A minibinder against DNA-entry nuclease

The starting design was a helical minibinder of 66 residues, and its target was DNA-entry nuclease from Bacillales. All the structures and effects on binding described here were predicted by computer, and none was measured at the bench.

Target sequence: MDLKGILSSPQVSSTSYDKVIYFQADRYPKTAAHIEYAIDKGKSAICTIDCDGAEENRSQSLKGIPTKKGYDRDEYPMAFCDEGGTDVDIEYVKPADNRGAGSWISHQVNDFPDGTKILIQVK

Starting binder: LPFLSIDEIRRVVRLYWKSLGINDSDDALKDEGMDDEDWRELFEDDAEQGPDVWRAAYEEVERAAR

A model of the two together, with the target as the first chain:
């Protein structure tokens, strides 16, 4: 029957956003690879900004994940996203790459109010 | 323009992160895994983004370095 209704469901999640961020894979290749991997495995490409929730999200996401000398534990979805927290993908990423990616993304979204829905695309 | 020491570079970058409300995790606060060139590259990358917030952080550190 309802092929039109069925075909709309995957795209509904991808069209439910206010802004798009084009994450720069040539600038932050390690973090970009993590983002692509996590989205490919079914993590949300949408980040709903919730800066107040970030500390709790990080506490939940990193629970039981040991630190690794010389690496950052990268979280996708990110801790400042409502989609972050208990069910994120964690990868050990070189600090220079991961911290640069973090400040770049934060600068891109700095002026957006909490509740803004961001589509993350790796380019 | 005076060259910043590595300590000053780290301070600018961390002030910038603080003003953005990010990088307050245990991982991001440590220097381990970052050599001087990594800090310089991060500094230059942030400067290329060029927001007024970054400039304010830079000027604060430069002023204090006198």

The binder met the target with two helices and the loop between them. From helix 1, W17 lay against target R99, with R14 close to that same positive charge. In the loop, I22 rested on target S103 and S106, while D27 formed a salt bridge with target R73. The backbone of binder D27, A28 and K30 hydrogen-bonded to target R99. From helix 2, D45 engaged target R27 and Y28, D46 hydrogen-bonded to target S103, and Q49 lay against target W104 and H107. Each design below was made from the best one so far, called the parent.

Design 1. With P2->D, I22->M, S25->P and D27->L, the modelled interface deteriorated sharply, leaving no reliable placement for the binder. Leucine could not reproduce the salt bridge from D27 to target R73, and proline may have distorted the loop where S25 had met target R58.

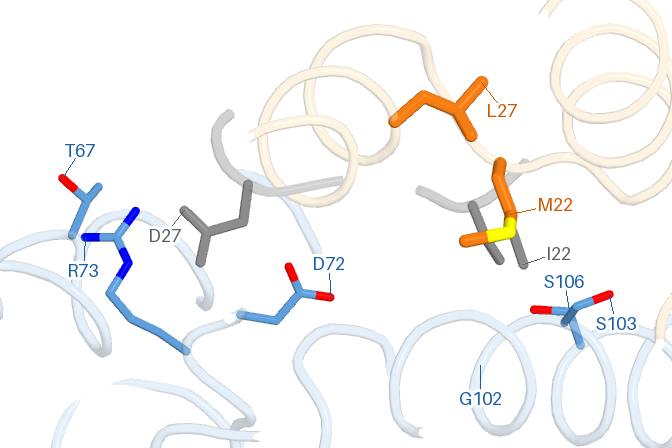
I22->M and D27->L near target D72, R73, S103 and S106, with old side chains gray, new ones orange and target residues blue. Throughout, dashed lines are the polar contacts of just the one model drawn; the text counts only contacts that most of the models share.

Design 2. Pairing D24->V with D46->F made the modelled interface much worse, and the binder's position became uncertain. Neither hydrophobic replacement could supply the parent's polar contacts, a salt bridge from D24 to target R58 and a hydrogen bond from D46 to target S103.

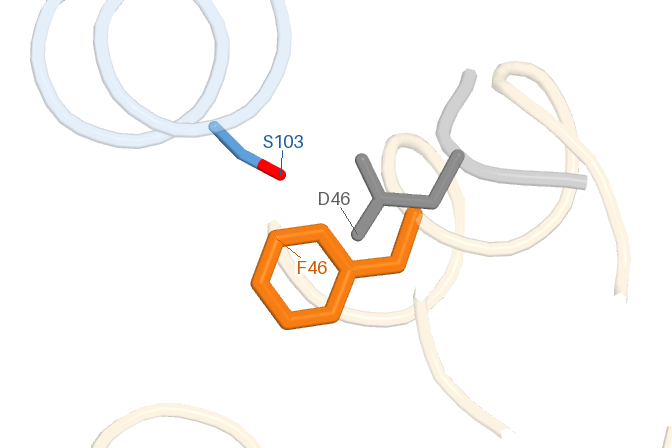
D46->F beside target S103.

Design 3. R14->W, Y16->E, D24->Q and Q49->M left the modelled interface about level, so the parent stayed. Binder M49 kept contact with target W104 and H107 and added S103, while W14 removed a positive charge near target R99. The salt bridge to target R58 disappeared, as did the hydrogen bond from binder D45 to target Y28. Gains and losses may have cancelled.

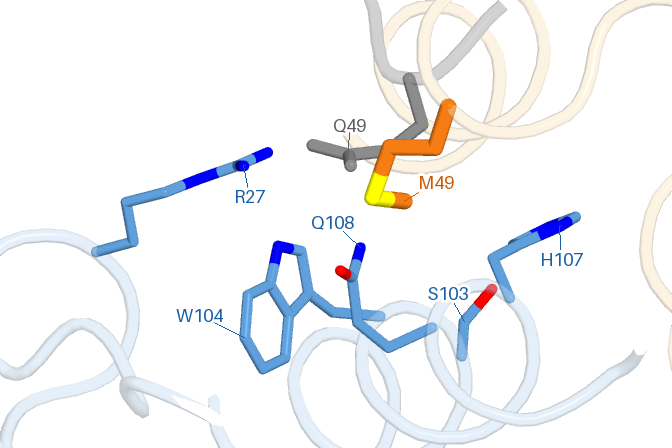
Q49->M with target S103, W104 and H107.

Design 4. After I22->E, D24->V, D35->S and A47->R, the modelled interface deteriorated badly, with no dependable fit. Binder positions 35 and 47 had made no steady contact, so suspicion fell on the other two. One put a charge where isoleucine had covered target S103 and S106, and the other removed the partner of target R58.

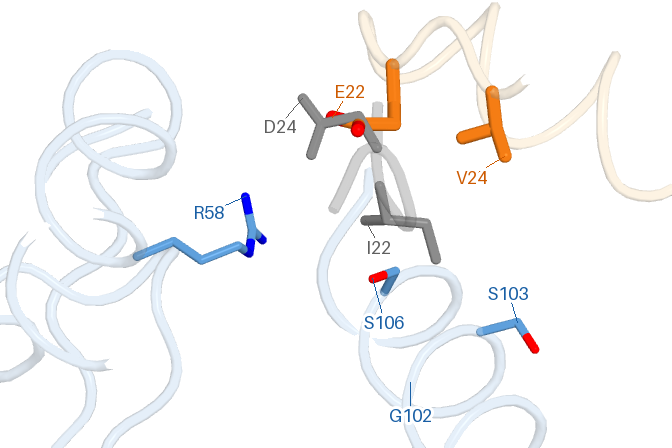
I22->E and D24->V laid onto the parent's pose, near target R58, S103 and S106.

Design 5. G33->A and D46->E brought a steep deterioration in the modelled interface and left the pose unresolved. Binder G33 had only grazed target G70 and P95, but glycine permits backbone turns that alanine resists. The longer glutamate may also have misplaced the hydrogen bond to target S103.

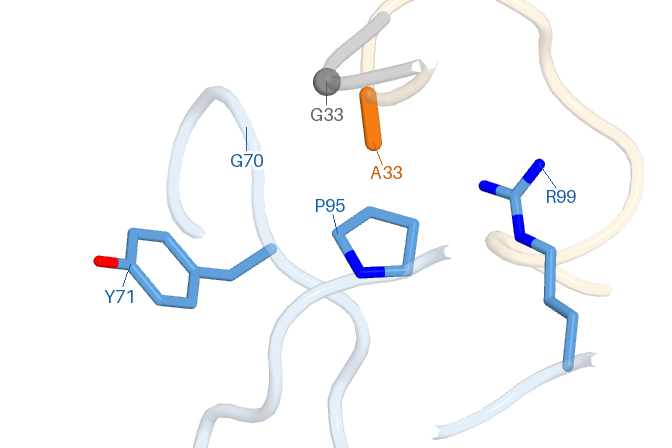
G33->A overlaid on the parent's pose, near target G70 and P95.

Design 6. The mutations were S25->D and K30->W, and the modelled interface deteriorated greatly. No trustworthy pose emerged. Binder S25 had touched target R58, and K30 had bonded to target R99 through its backbone, which tryptophan could in principle also do. The old contacts offered no clear explanation.

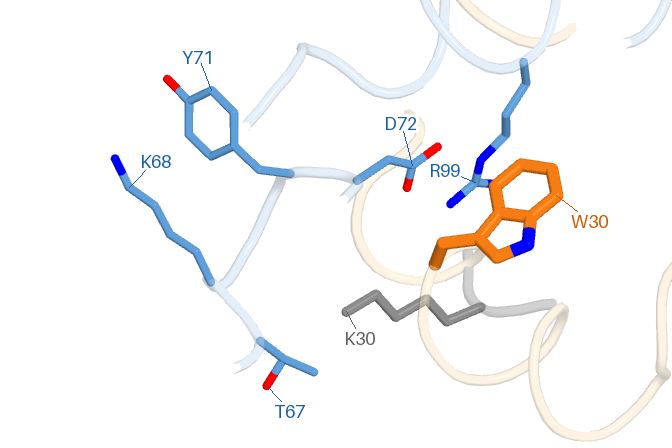
K30->W placed on the parent's pose, among target T67, K68, Y71 and R99.

Design 7. With Y16->I and E32->S, the modelled interface deteriorated, and the binder could not be placed with confidence. Binder Y16 had only brushed target S103 and H107, whereas E32 had lain against target K69. A short, neutral serine probably suited that lysine less well.

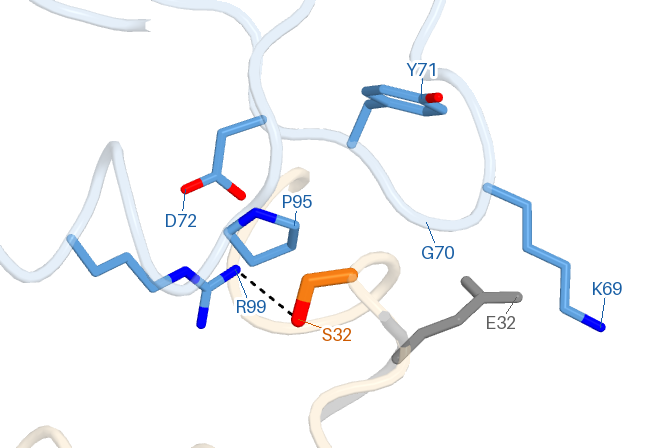
E32->S near target K69, G70 and P95.

Design 8. D27->E came with Q49->D, and the modelled interface worsened, its geometry now in doubt. Binder D27 had engaged both the side chain and backbone of target R73 while sitting near the negative target D72, so extra length may have been hard to accommodate. Aspartate at binder position 49 also offered less surface to target W104 and H107.

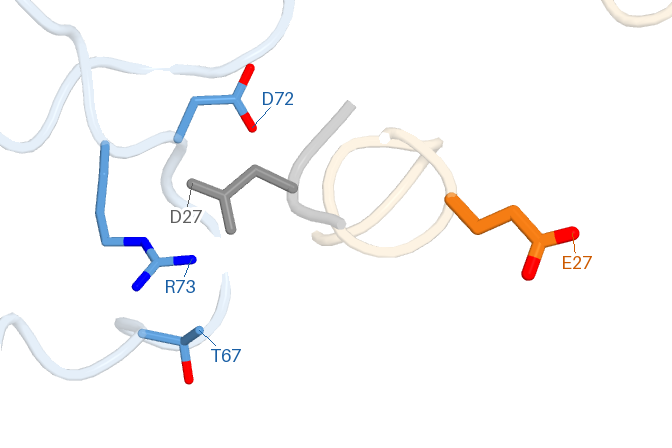
D27->E on the parent's pose, beside target T67, D72 and R73.

Design 9. Combining I22->M with Q49->I improved the modelled interface greatly, and this design became the parent. The flexible M22 kept contact with target S103 and S106 and also reached G102. Binder I49 lay against target R27, W104 and H107, where nonpolar surface plausibly suited the rings. Binder Y16 and L20 settled against target S103 and H107 respectively, although binder L42 drew back from target R99. Neither mutation was tested alone, so the credit belonged to the pair.

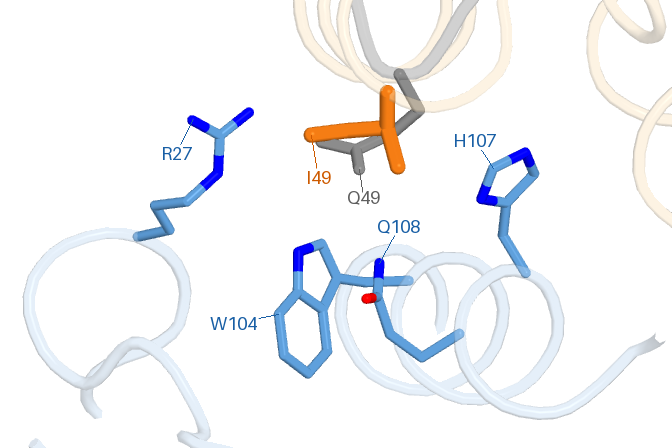
Q49->I with target R27, W104 and H107.

Design 10. G33->I, M34->V, L42->F and D45->G caused a severe deterioration of the modelled interface, with no convincing pose. Glycine removed the carboxylate that had held target R27 and Y28, and may have weakened helix 2. Valine also lacked the reach of M34 toward target P95 and A96.

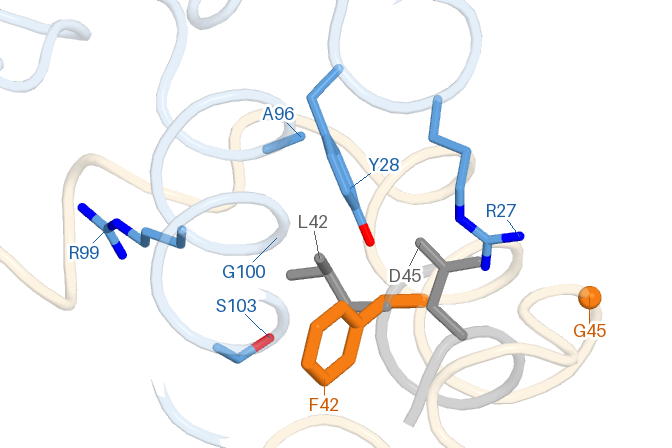
L42->F and D45->G laid onto the parent's pose, with target R27, Y28, A96 and R99.

Design 11. Under D27->L, A28->G, E32->D and I49->V, the modelled interface fared far worse, and its arrangement was uncertain. Leucine could not pair with target R73. The shorter side chains at binder positions 32 and 49 may also have fallen short of target K69 and W104 respectively.

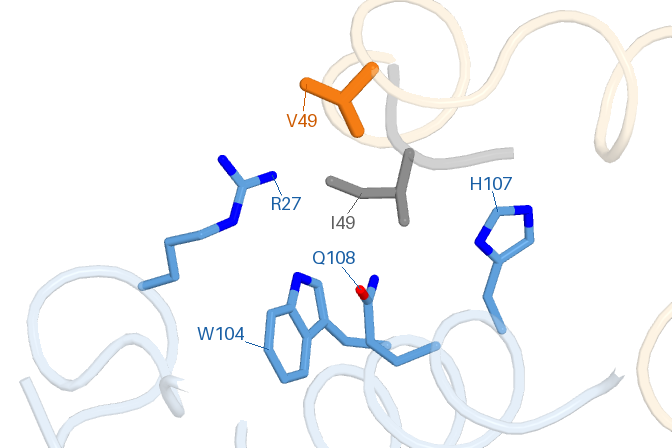
I49->V overlaid on the parent's pose, near target R27, W104 and H107.

Design 12. Y16->S and M22->Y made the modelled interface deteriorate heavily, leaving no secure placement. Serine removed a ring that had rested on target S103. A rigid tyrosine perhaps fitted poorly where methionine had followed target G102, S103 and S106.

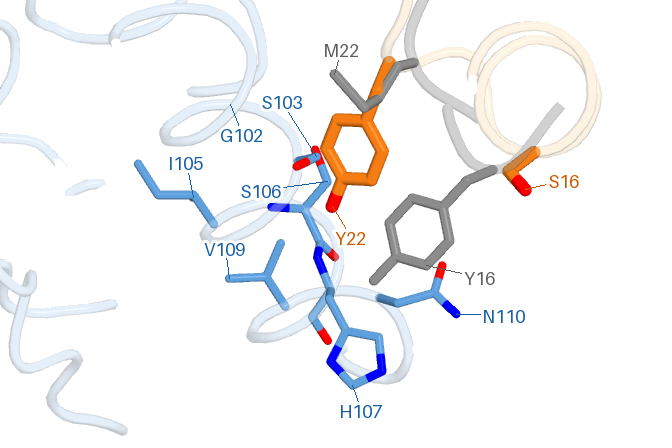
M22->Y and Y16->S on the parent's pose, along target G102, S103, S106 and H107.

Design 13. This design carried A28->L, G33->P, D38->P and D45->E, and its modelled interface was far poorer, without a credible pose. Prolines could have strained the loop and helix 2, where D38 had met target A96. Glutamate kept the charge facing target R27 and Y28 but changed its reach.

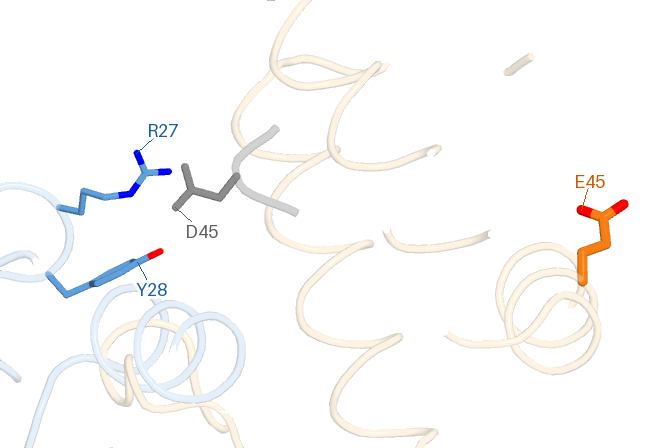
D45->E placed on the parent's pose, beside target R27 and Y28.

Design 14. With D46->F, E48->A, I49->Q and V53->L, the modelled interface deteriorated sharply, though the binder kept a defined pose. Binder F46 covered target G100 and S103, and binder Q49 hydrogen-bonded to target Y28. However, the salt bridge from E48 to target R27 vanished, as did the contacts of binder Y16 with target S103 and binder E32 with target K69. Those losses may have outweighed the gains.

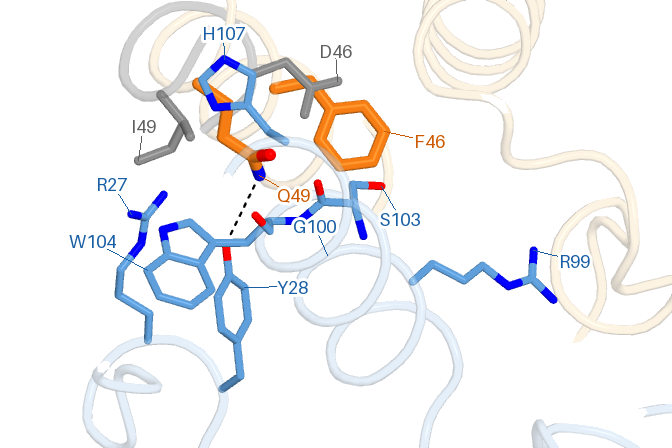
I49->Q and D46->F with target Y28, G100, S103 and W104.

Design 15. M34->L, D38->H, D45->A and D46->F led to a large deterioration in the modelled interface and no reliable fit. Alanine could not maintain the bonds from D45 to target R27 and Y28, a plausible cause. The side chains facing target P95 and A96 had changed too.

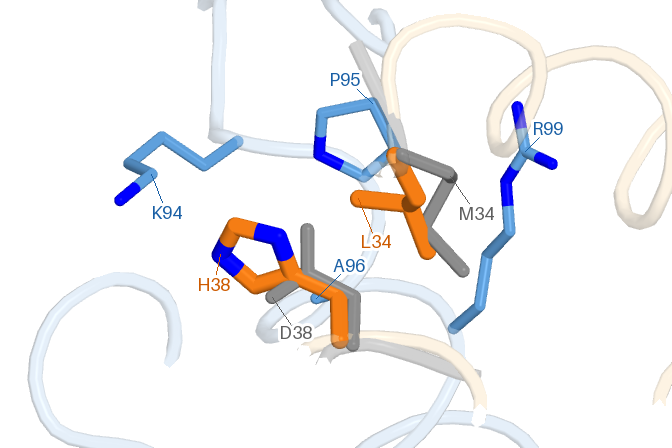
M34->L and D38->H laid onto the parent's pose, near target P95 and A96.

Design 16. With L20->R, K30->D, D46->Y and I49->Q, the modelled interface improved, and all four mutations were kept. Binder R20 hydrogen-bonded to target S106. Binder D30 bonded to the backbone of target G70 and lay against target K69, where a negative charge was probably more welcome than lysine. Binder Y46 rested on target R99 and S103 and hydrogen-bonded to the R99 backbone, which a phenylalanine side chain cannot do. Binder Q49 formed hydrogen bonds with target Y28 and S103 and the backbone of target G100 and W104. The same glutamine had appeared in design 14, so its value probably depended on its neighbours.

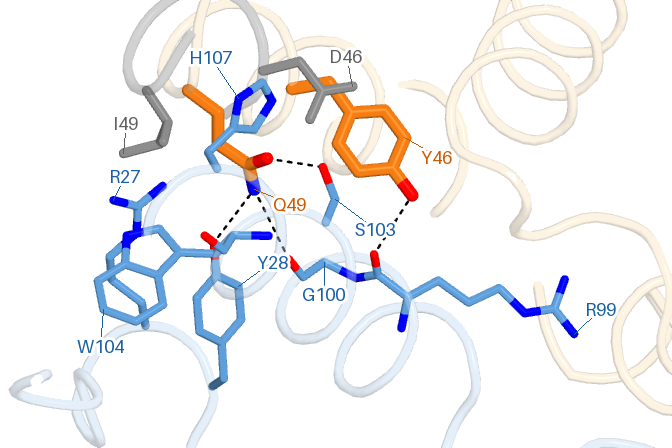
I49->Q and D46->Y with target Y28, R99, G100, S103 and W104.

Design 16 was the best overall, with a confidently predicted interface far better than the starting one. It differed from the start by L20->R, I22->M, K30->D and D46->Y, position 49 having returned to glutamine.

Final binder: LPFLSIDEIRRVVRLYWKSRGMNDSDDALDDEGMDDEDWRELFEDYAEQGPDVWRAAYEEVERAAR

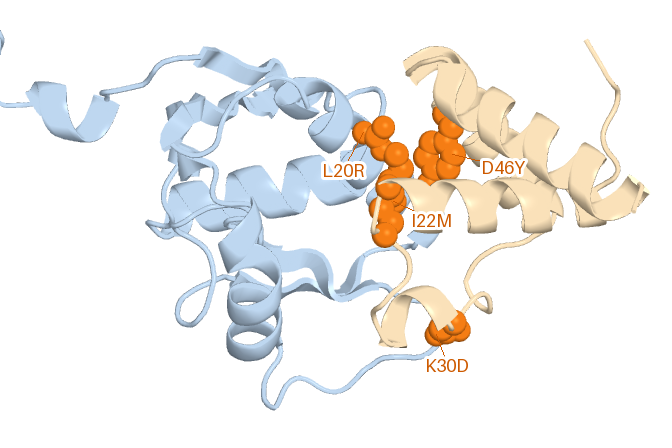
The final complex, with the target pale blue, the binder pale orange and side chains that differ from the start as orange spheres.

Along the target helix that carries R99, S103, W104, S106 and H107, the predictions favored close packing combined with hydrogen bonds. On the binder, that meant an aromatic W17, a flexible nonpolar M22, tyrosines at 16 and 46, and a long hydrogen-bond donor at 20. Position 49 did well as isoleucine alongside M22, or as glutamine once Y46 and its companion mutations arrived. Around that helix, the predictions favored acids facing the target's positive charges: binder D27 at target R73, binder D45 at target R27, and binder D30 and E32 at target K69. Binder M34 and D38 covered target P95 and A96.

The predictions argued against replacing binder D27 or D45, even with glutamate, and against altering E32, G33, M34 or D38. Glutamate or tyrosine at 22, phenylalanine or glutamate at 46, and aspartate or valine at 49 appeared only in poorer designs. Because mutations always came in groups, these preferences rest on combinations, and each single position remains an inference.